# Fitting a Nanobody to a HicA-Family Toxin

How can a binder cover greasy side chains while satisfying the charges and exposed backbone around them? This site on an addiction module toxin of the HicA family poses that problem across helices, strands and loops.

Target sequence: MSSVDYSRLRSLAARRLIRALLDEGFLFVRQRGSHRRYAHPDGRRVTVPFTRSGETFAAGTLKSIIELQAKWSGEDLQRMGLL

Starting nanobody: EVQVVESGGGLVQPGGSLRLSCAASGFTDGGKNQVTAWYRQAPGNQHERVAIIFLKGRTSYPDSVKGRFTISRDNAKNTGYLQMNSLKSEDTAVYYCARIKVNFDVGTQTYYWGQGTQVTVSS

Modelled complex:
Amino acid sequence: MSSVDYSRLRSLAARRLIRALLDEGFLFVRQRGSHRRYAHPDGRRVTVPFTRSGETFAAGTLKSIIELQAKWSGEDLQRMGLL
Amino acid sequence: EVQVVESGGGLVQPGGSLRLSCAASGFTDGGKNQVTAWYRQAPGNQHERVAIIFLKGRTSYPDSVKGRFTISRDNAKNTGYLQMNSLKSEDTAVYYCARIKVNFDVGTQTYYWGQGTQVTVSS
Repeated sequence: MSSVDYSRLRSLAARRLIRALLDEGFLFVRQRGSHRRYAHPDGRRVTVPFTRSGETFAAGTLKSIIELQAKWSGEDLQRMGLL
Repeated sequence: EVQVVESGGGLVQPGGSLRLSCAASGFTDGGKNQVTAWYRQAPGNQHERVAIIFLKGRTSYPDSVKGRFTISRDNAKNTGYLQMNSLKSEDTAVYYCARIKVNFDVGTQTYYWGQGTQVTVSS
């Protein structure tokens, strides 16, 4: 039912996404090249394209990170202050 | 120098309770940006995380201890706690506290471990 307009998140910097991951219980695992991995104790894993803390993401990349990997809803995003 | 010290272990009968403490010192931020977790390891077994309390206070437990163990913290004392109720013989292990210092600037963390405290559940 809830849909997220990922174009609204086009200015979301990598550092803000990573802060949200850390606030929600994900912890850094490793970085290989331009891919940084975070893992949650419940088994979720998120890979973030990361070369600079200020970079932003294509909408499809954000959708994958948020919906498929982190499994966050639009309501979760509002609670985290991302929307 | 960061130090993490566990206490509160001991011998207890099945069905009993223990409260473990995890005191930390040497951090300059008063306990902010620290995740606290408890792990245990019985002889011959892998270590197992049994409780974690995240930066914003959410907690998580594996099914093996859910409903019996409760993690908490007192940020003013820079101390975490693990309340263990309804203890069983399979809970016998050395329990380790980890203080996980999150660095938001880099987006990583550093682990600081205690030496462990023995919990023995035996009739």

All structures and outcomes here are computed rather than measured. Numbering is sequential along each chain, not by an antibody scheme. Every change is in the binder, whose recognition loops are called CDRs.

## Mutant 1

Problem: In CDR2, R58 hydrogen-bonds to target E24's backbone and lies near the like-charged target R44. Is R58->H predicted to bind more tightly than the start?

Solution: No, predicted binding is essentially unchanged, so the start stays. H58 makes no lasting contact, and binder I52 and F54 lose target P41 and H40, respectively. Reduced repulsion may offset these losses.

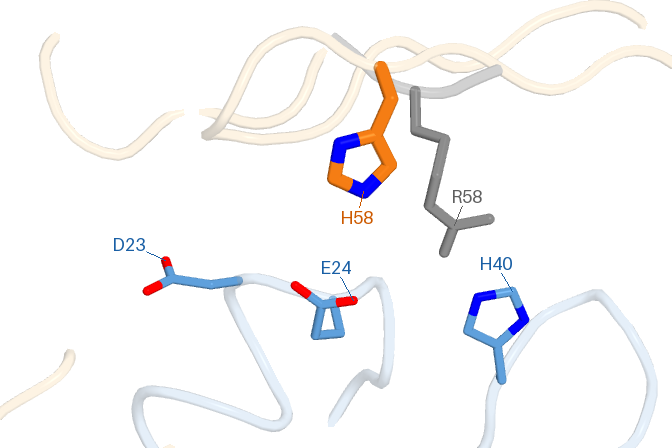
R58->H near target D23, E24 and H40, with the old side chain gray, the new orange and target residues blue. Only one of the repeated predictions is pictured each time, with dashes for its possible hydrogen bonds; the text counts only contacts that most of the models share.

## Mutant 2

Problem: In CDR3, I100 rests on target L27, and G107's backbone hydrogen-bonds to target Y38. Does I100->L/G107->Q hold the target more firmly?

Solution: No, less firmly in prediction. No reliable pose emerges, and neither change can be blamed alone.

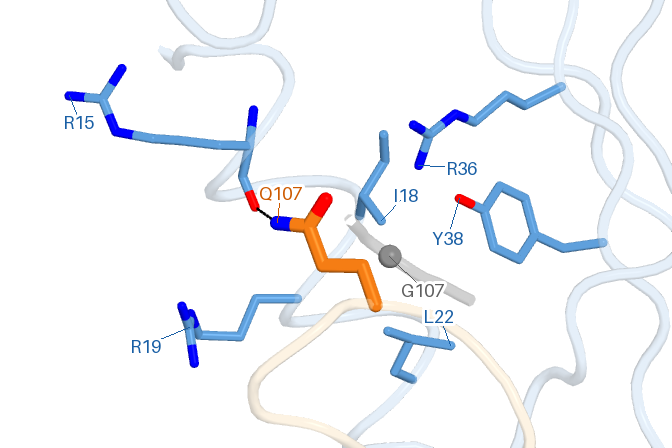
G107->Q amid target R15, I18, R19, L22, R36 and Y38.

## Mutant 3

Problem: F104 in CDR3 lies against target helix residues R19, L22 and D23. Tighter or looser binding after F104->D?

Solution: Looser, as modelled. The pose is uncertain, but aspartate probably sacrifices packing and brings negative charge near target D23.

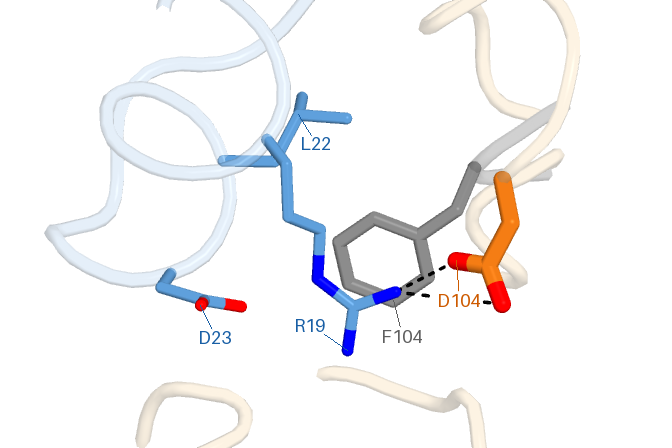
F104->D beside target R19, L22 and D23.

## Mutant 4

Problem: S60 in CDR2 has no persistent target contact. How would S60->I alter engagement?

Solution: It strengthens predicted engagement and is carried forward. I60 grazes target H40, P41 and D42, suggesting that a larger nonpolar side chain reaches surface that serine misses.

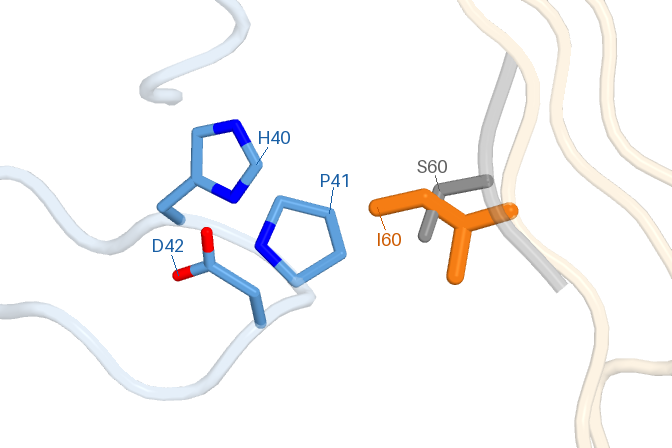
S60->I beside target H40, P41 and D42.

## Mutant 5

Problem: I52 in CDR2 leans on target loop residue P41. Which direction does binding move with I52->M?

Solution: Predicted binding stays flat, so I52 remains. Methionine touches the same proline, which apparently accepts either nonpolar partner.

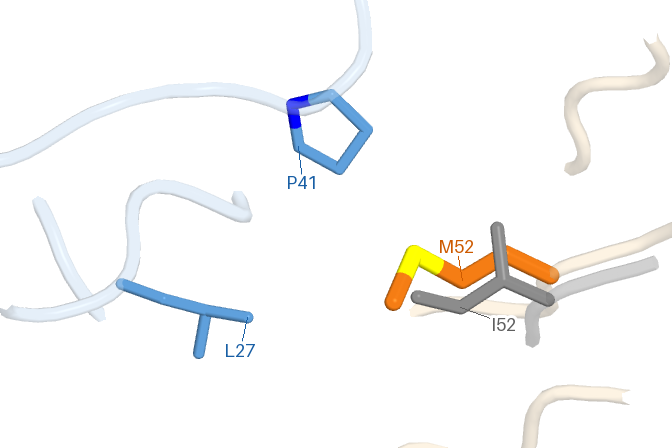
I52->M near target L27 and P41.

## Mutant 6

Problem: Q109 in CDR3 contacts target strand residues L27 and F28 and hydrogen-bonds to the latter's backbone. Does Q109->Y bind more tightly than the best design so far?

Solution: No; predicted binding is far weaker, with no dependable pose. A bulky ring probably cannot reproduce glutamine's fit and hydrogen bond.

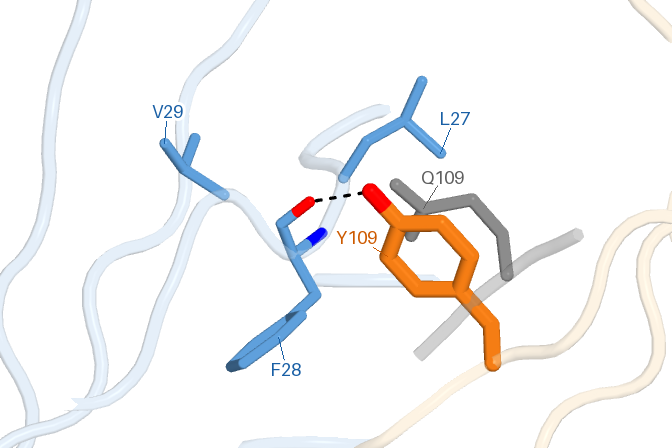
Q109->Y beside target L27, F28 and V29.

## Mutant 7

Problem: D105 in CDR3 makes no stable target contact. Does D105->P leave the target more firmly bound?

Solution: No, less firmly in prediction, and the pose is unresolved. Contacts do not explain this; proline may distort the loop.

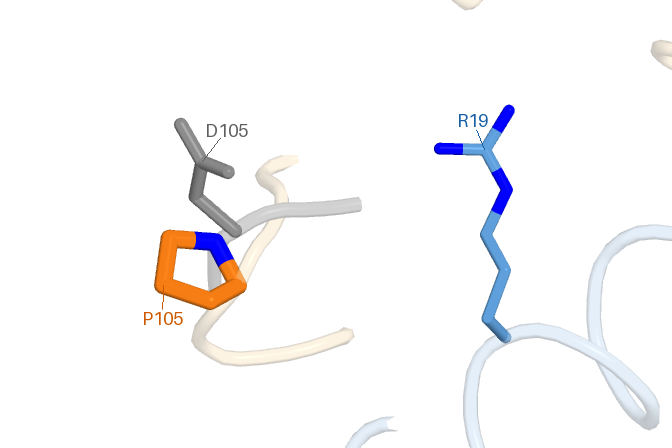
D105->P near target R19.

## Mutant 8

Problem: V102 in CDR3 touches L22 on the target helix. Tighter or looser after V102->I?

Solution: Tighter, as computed, and the change is kept. I102 still meets target L22, while binder I60 now settles against target D42. The extra carbon may improve the hydrophobic fit.

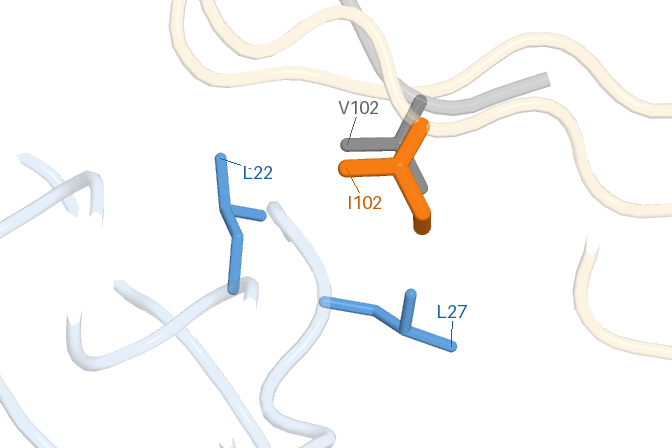
V102->I near target L22 and L27.

## Mutant 9

Problem: F104 covers target R19, L22 and D23, while Q109 meets target L27 and F28. How would F104->E/Q109->W affect engagement?

Solution: It greatly weakens predicted engagement. No trustworthy pose results; losing a ring on the helix and an amide at the strand may both matter.

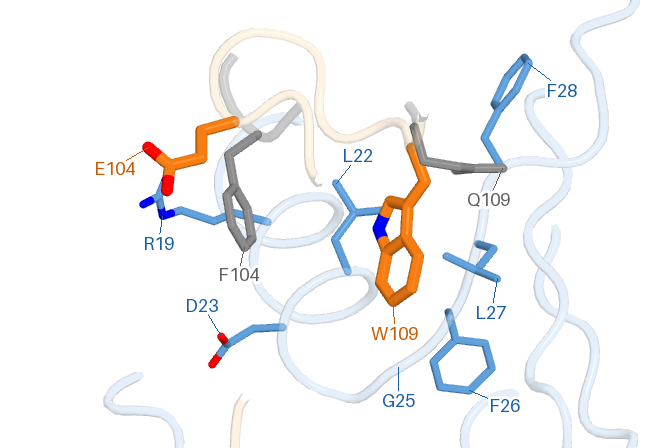
F104->E/Q109->W laid onto the earlier design's pose, near target R19, L22, D23, L27 and F28.

## Mutant 10

Problem: The CDR3 backbone at V106 and G107 hydrogen-bonds to target R36 and Y38, respectively. Which way does binding move with V106->S/G107->V?

Solution: Sharply downward in prediction, with no clear pose. Replacing glycine with branched valine may disturb the backbone pairing, though the two effects cannot be separated.

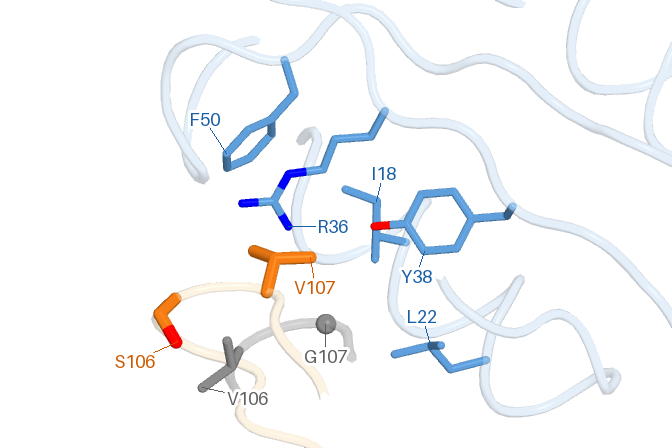
V106->S/G107->V amid target I18, L22, R36, Y38 and F50.

## Mutant 11

Problem: F104 spans target R19, L22 and D23. Does F104->I bind more tightly than the best design so far?

Solution: No; modelled binding is far weaker. I104 retains only target R19. Binder F54 and I60 lose target H40 and D42, respectively, although binder R58 gains a hydrogen bond to target E24's backbone. Hydrophobicity without a broad ring seems insufficient.

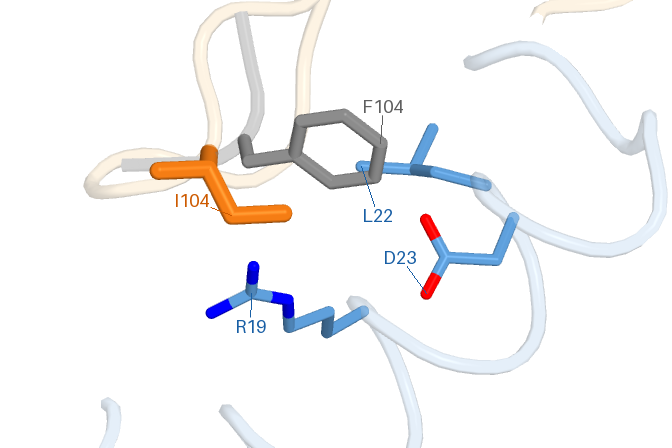
F104->I beside target R19, L22 and D23.

## Mutant 12

Problem: F54 in CDR2 contacts target G25, H40 and P41, and V106's backbone bonds to target R36. Does F54->L/V106->Q hold the target more firmly?

Solution: Yes, far more firmly in prediction, and both changes are kept. L54 touches only target G25, Q106 preserves the backbone bond, and binder R58 gains packing and a salt bridge with target D42. Smaller leucine may let CDR2 resettle, but neither change earns the credit alone.

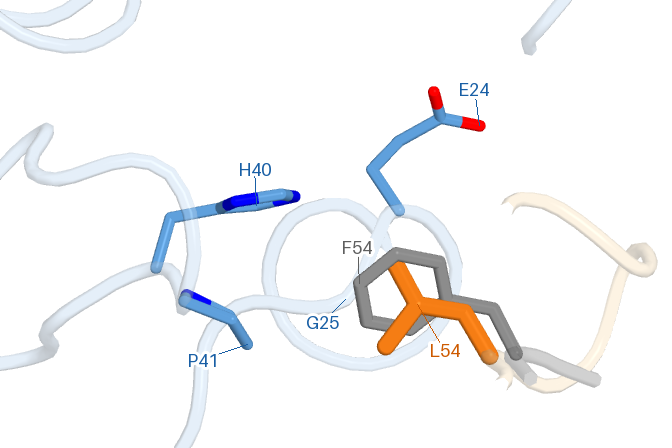
F54->L near target E24, G25, H40 and P41.

## Mutant 13

Problem: F104 sits on target R19, L22 and D23. Tighter or looser after F104->Y?

Solution: Neither, really, as predicted, so F104 stays. Tyrosine preserves the packing and hydrogen-bonds to target D23, but binder K56 loses its salt bridge there, perhaps an even trade.

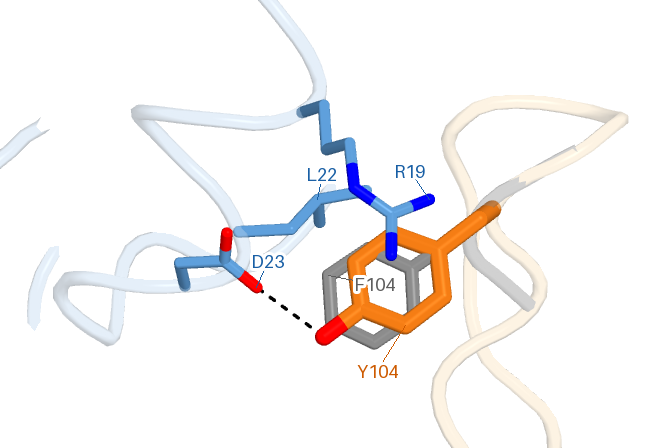
F104->Y beside target R19, L22 and D23.

## Mutant 14

Problem: G107's backbone now hydrogen-bonds to target R36 and Y38. How would G107->P alter engagement?

Solution: It greatly weakens computed engagement. Proline touches target I18 and L22, and binder D105 gains a salt bridge with target R19, but both backbone bonds vanish. Proline's rigid ring and missing amide hydrogen probably prevent the pairing.

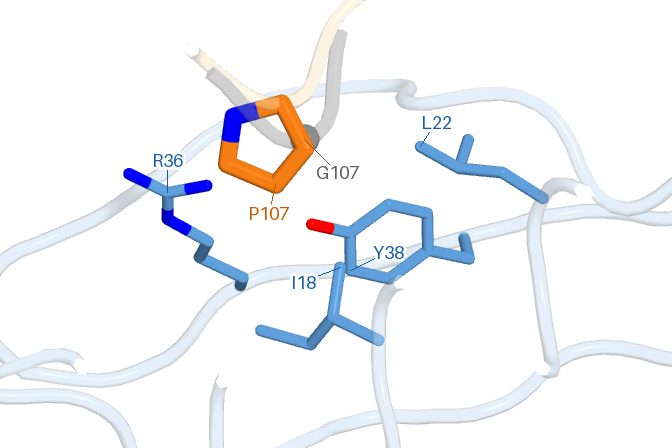
G107->P amid target I18, L22, R36 and Y38.

## Mutant 15

Problem: In CDR3, T108 rests on target F28, while Q109 contacts target L27 and F28, bonding to the latter's backbone. Which direction does binding move with T108->S/Q109->L?

Solution: Steeply downward, as modelled. In a different pose, S108 brushes target V29, and L109 meets target L27, V29 and A39. The lost hydrogen bond may matter, though either change could contribute.

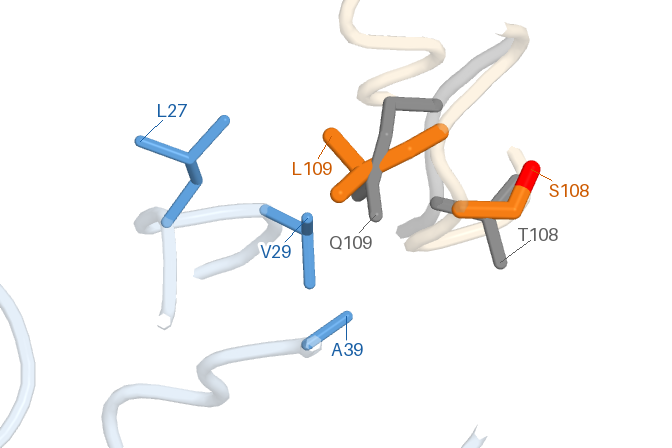
T108->S/Q109->L near target L27, V29 and A39, with the old binder laid onto the new pose.

## Mutant 16

Problem: R58 forms a salt bridge with target D42, close to target R44. Does R58->S bind more tightly than the best design so far?

Solution: No, predicted binding is essentially unchanged, and R58 stays. Serine makes no lasting contact, and binder K56 loses its bridge to target D23. Relief from like-charge repulsion may compensate.

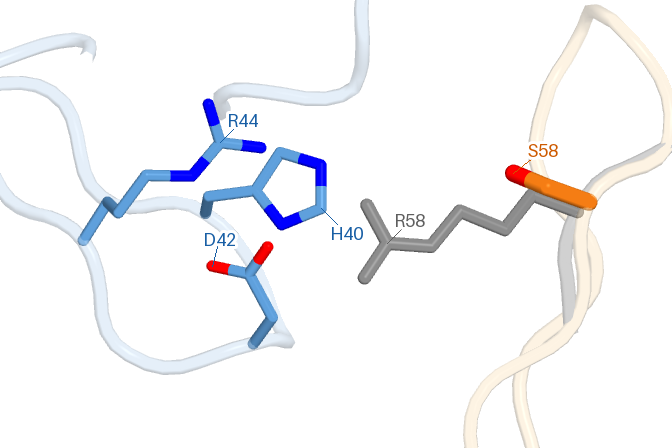
R58->S near target H40, D42 and R44.

## Mutant 17

Problem: Q106 hydrogen-bonds through its backbone to target R36. Does Q106->Y leave the target more firmly bound?

Solution: No, about as firmly in prediction, so Q106 remains. Tyrosine keeps the bond, probably because it does not involve the side chain.

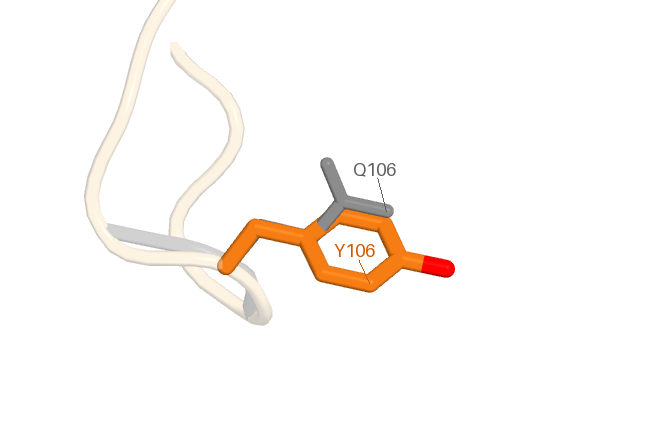
Q106->Y, with no target residue close enough to draw.

## Mutant 18

Problem: R58 lies against target D42 and pairs with its charge, near target R44. Tighter or looser after R58->Y?

Solution: Neither, as computed, and R58 is retained. Tyrosine finds no steady partner, suggesting that arginine's attraction and repulsion roughly cancel.

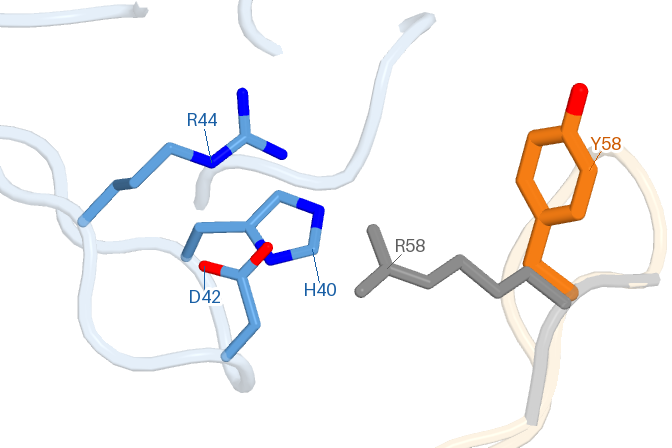
R58->Y near target H40, D42 and R44.

## What this target wants

The best design overall is mutant 12, carrying F54->L/S60->I/V102->I/V106->Q. It is predicted to bind far better than the start, with a confidently modelled interface.

Final sequence: EVQVVESGGGLVQPGGSLRLSCAASGFTDGGKNQVTAWYRQAPGNQHERVAIILLKGRTIYPDSVKGRFTISRDNAKNTGYLQMNSLKSEDTAVYYCARIKINFDQGTQTYYWGQGTQVTVSS

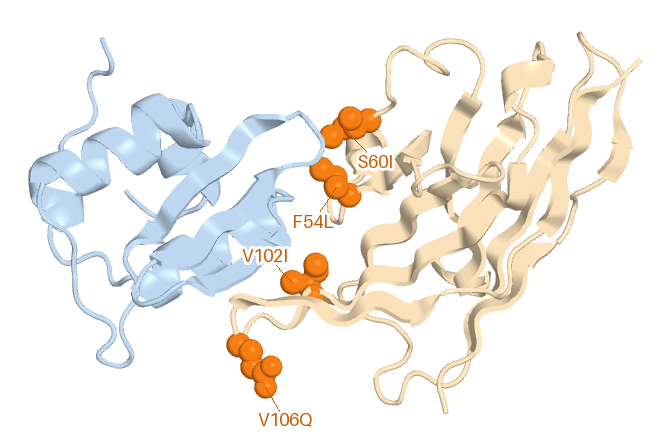
The final complex, with the target pale blue, the binder pale orange and side chains that differ from the start as orange spheres.

In CDR3, the predictions favor isoleucine at 102 and an aromatic ring at 104 against the target helix. Along the target strands, they favor glycine at 107, whose backbone bonds to target R36 and Y38, and glutamine at 109, which bonds to target F28's backbone. Binder I100 and T108 supply neighboring packing.

In CDR2, they favor isoleucine at 60 and either isoleucine or methionine at 52, beside target P41. Leucine at 54 is favored together with glutamine at 106, where tyrosine also serves. Position 58 tolerates varied side chains, even at the cost of a salt bridge.

The predictions argue against acidic or branched aliphatic residues at 104, proline at 105, and replacing G107 or Q109, although several of those replacements appear only alongside a second change.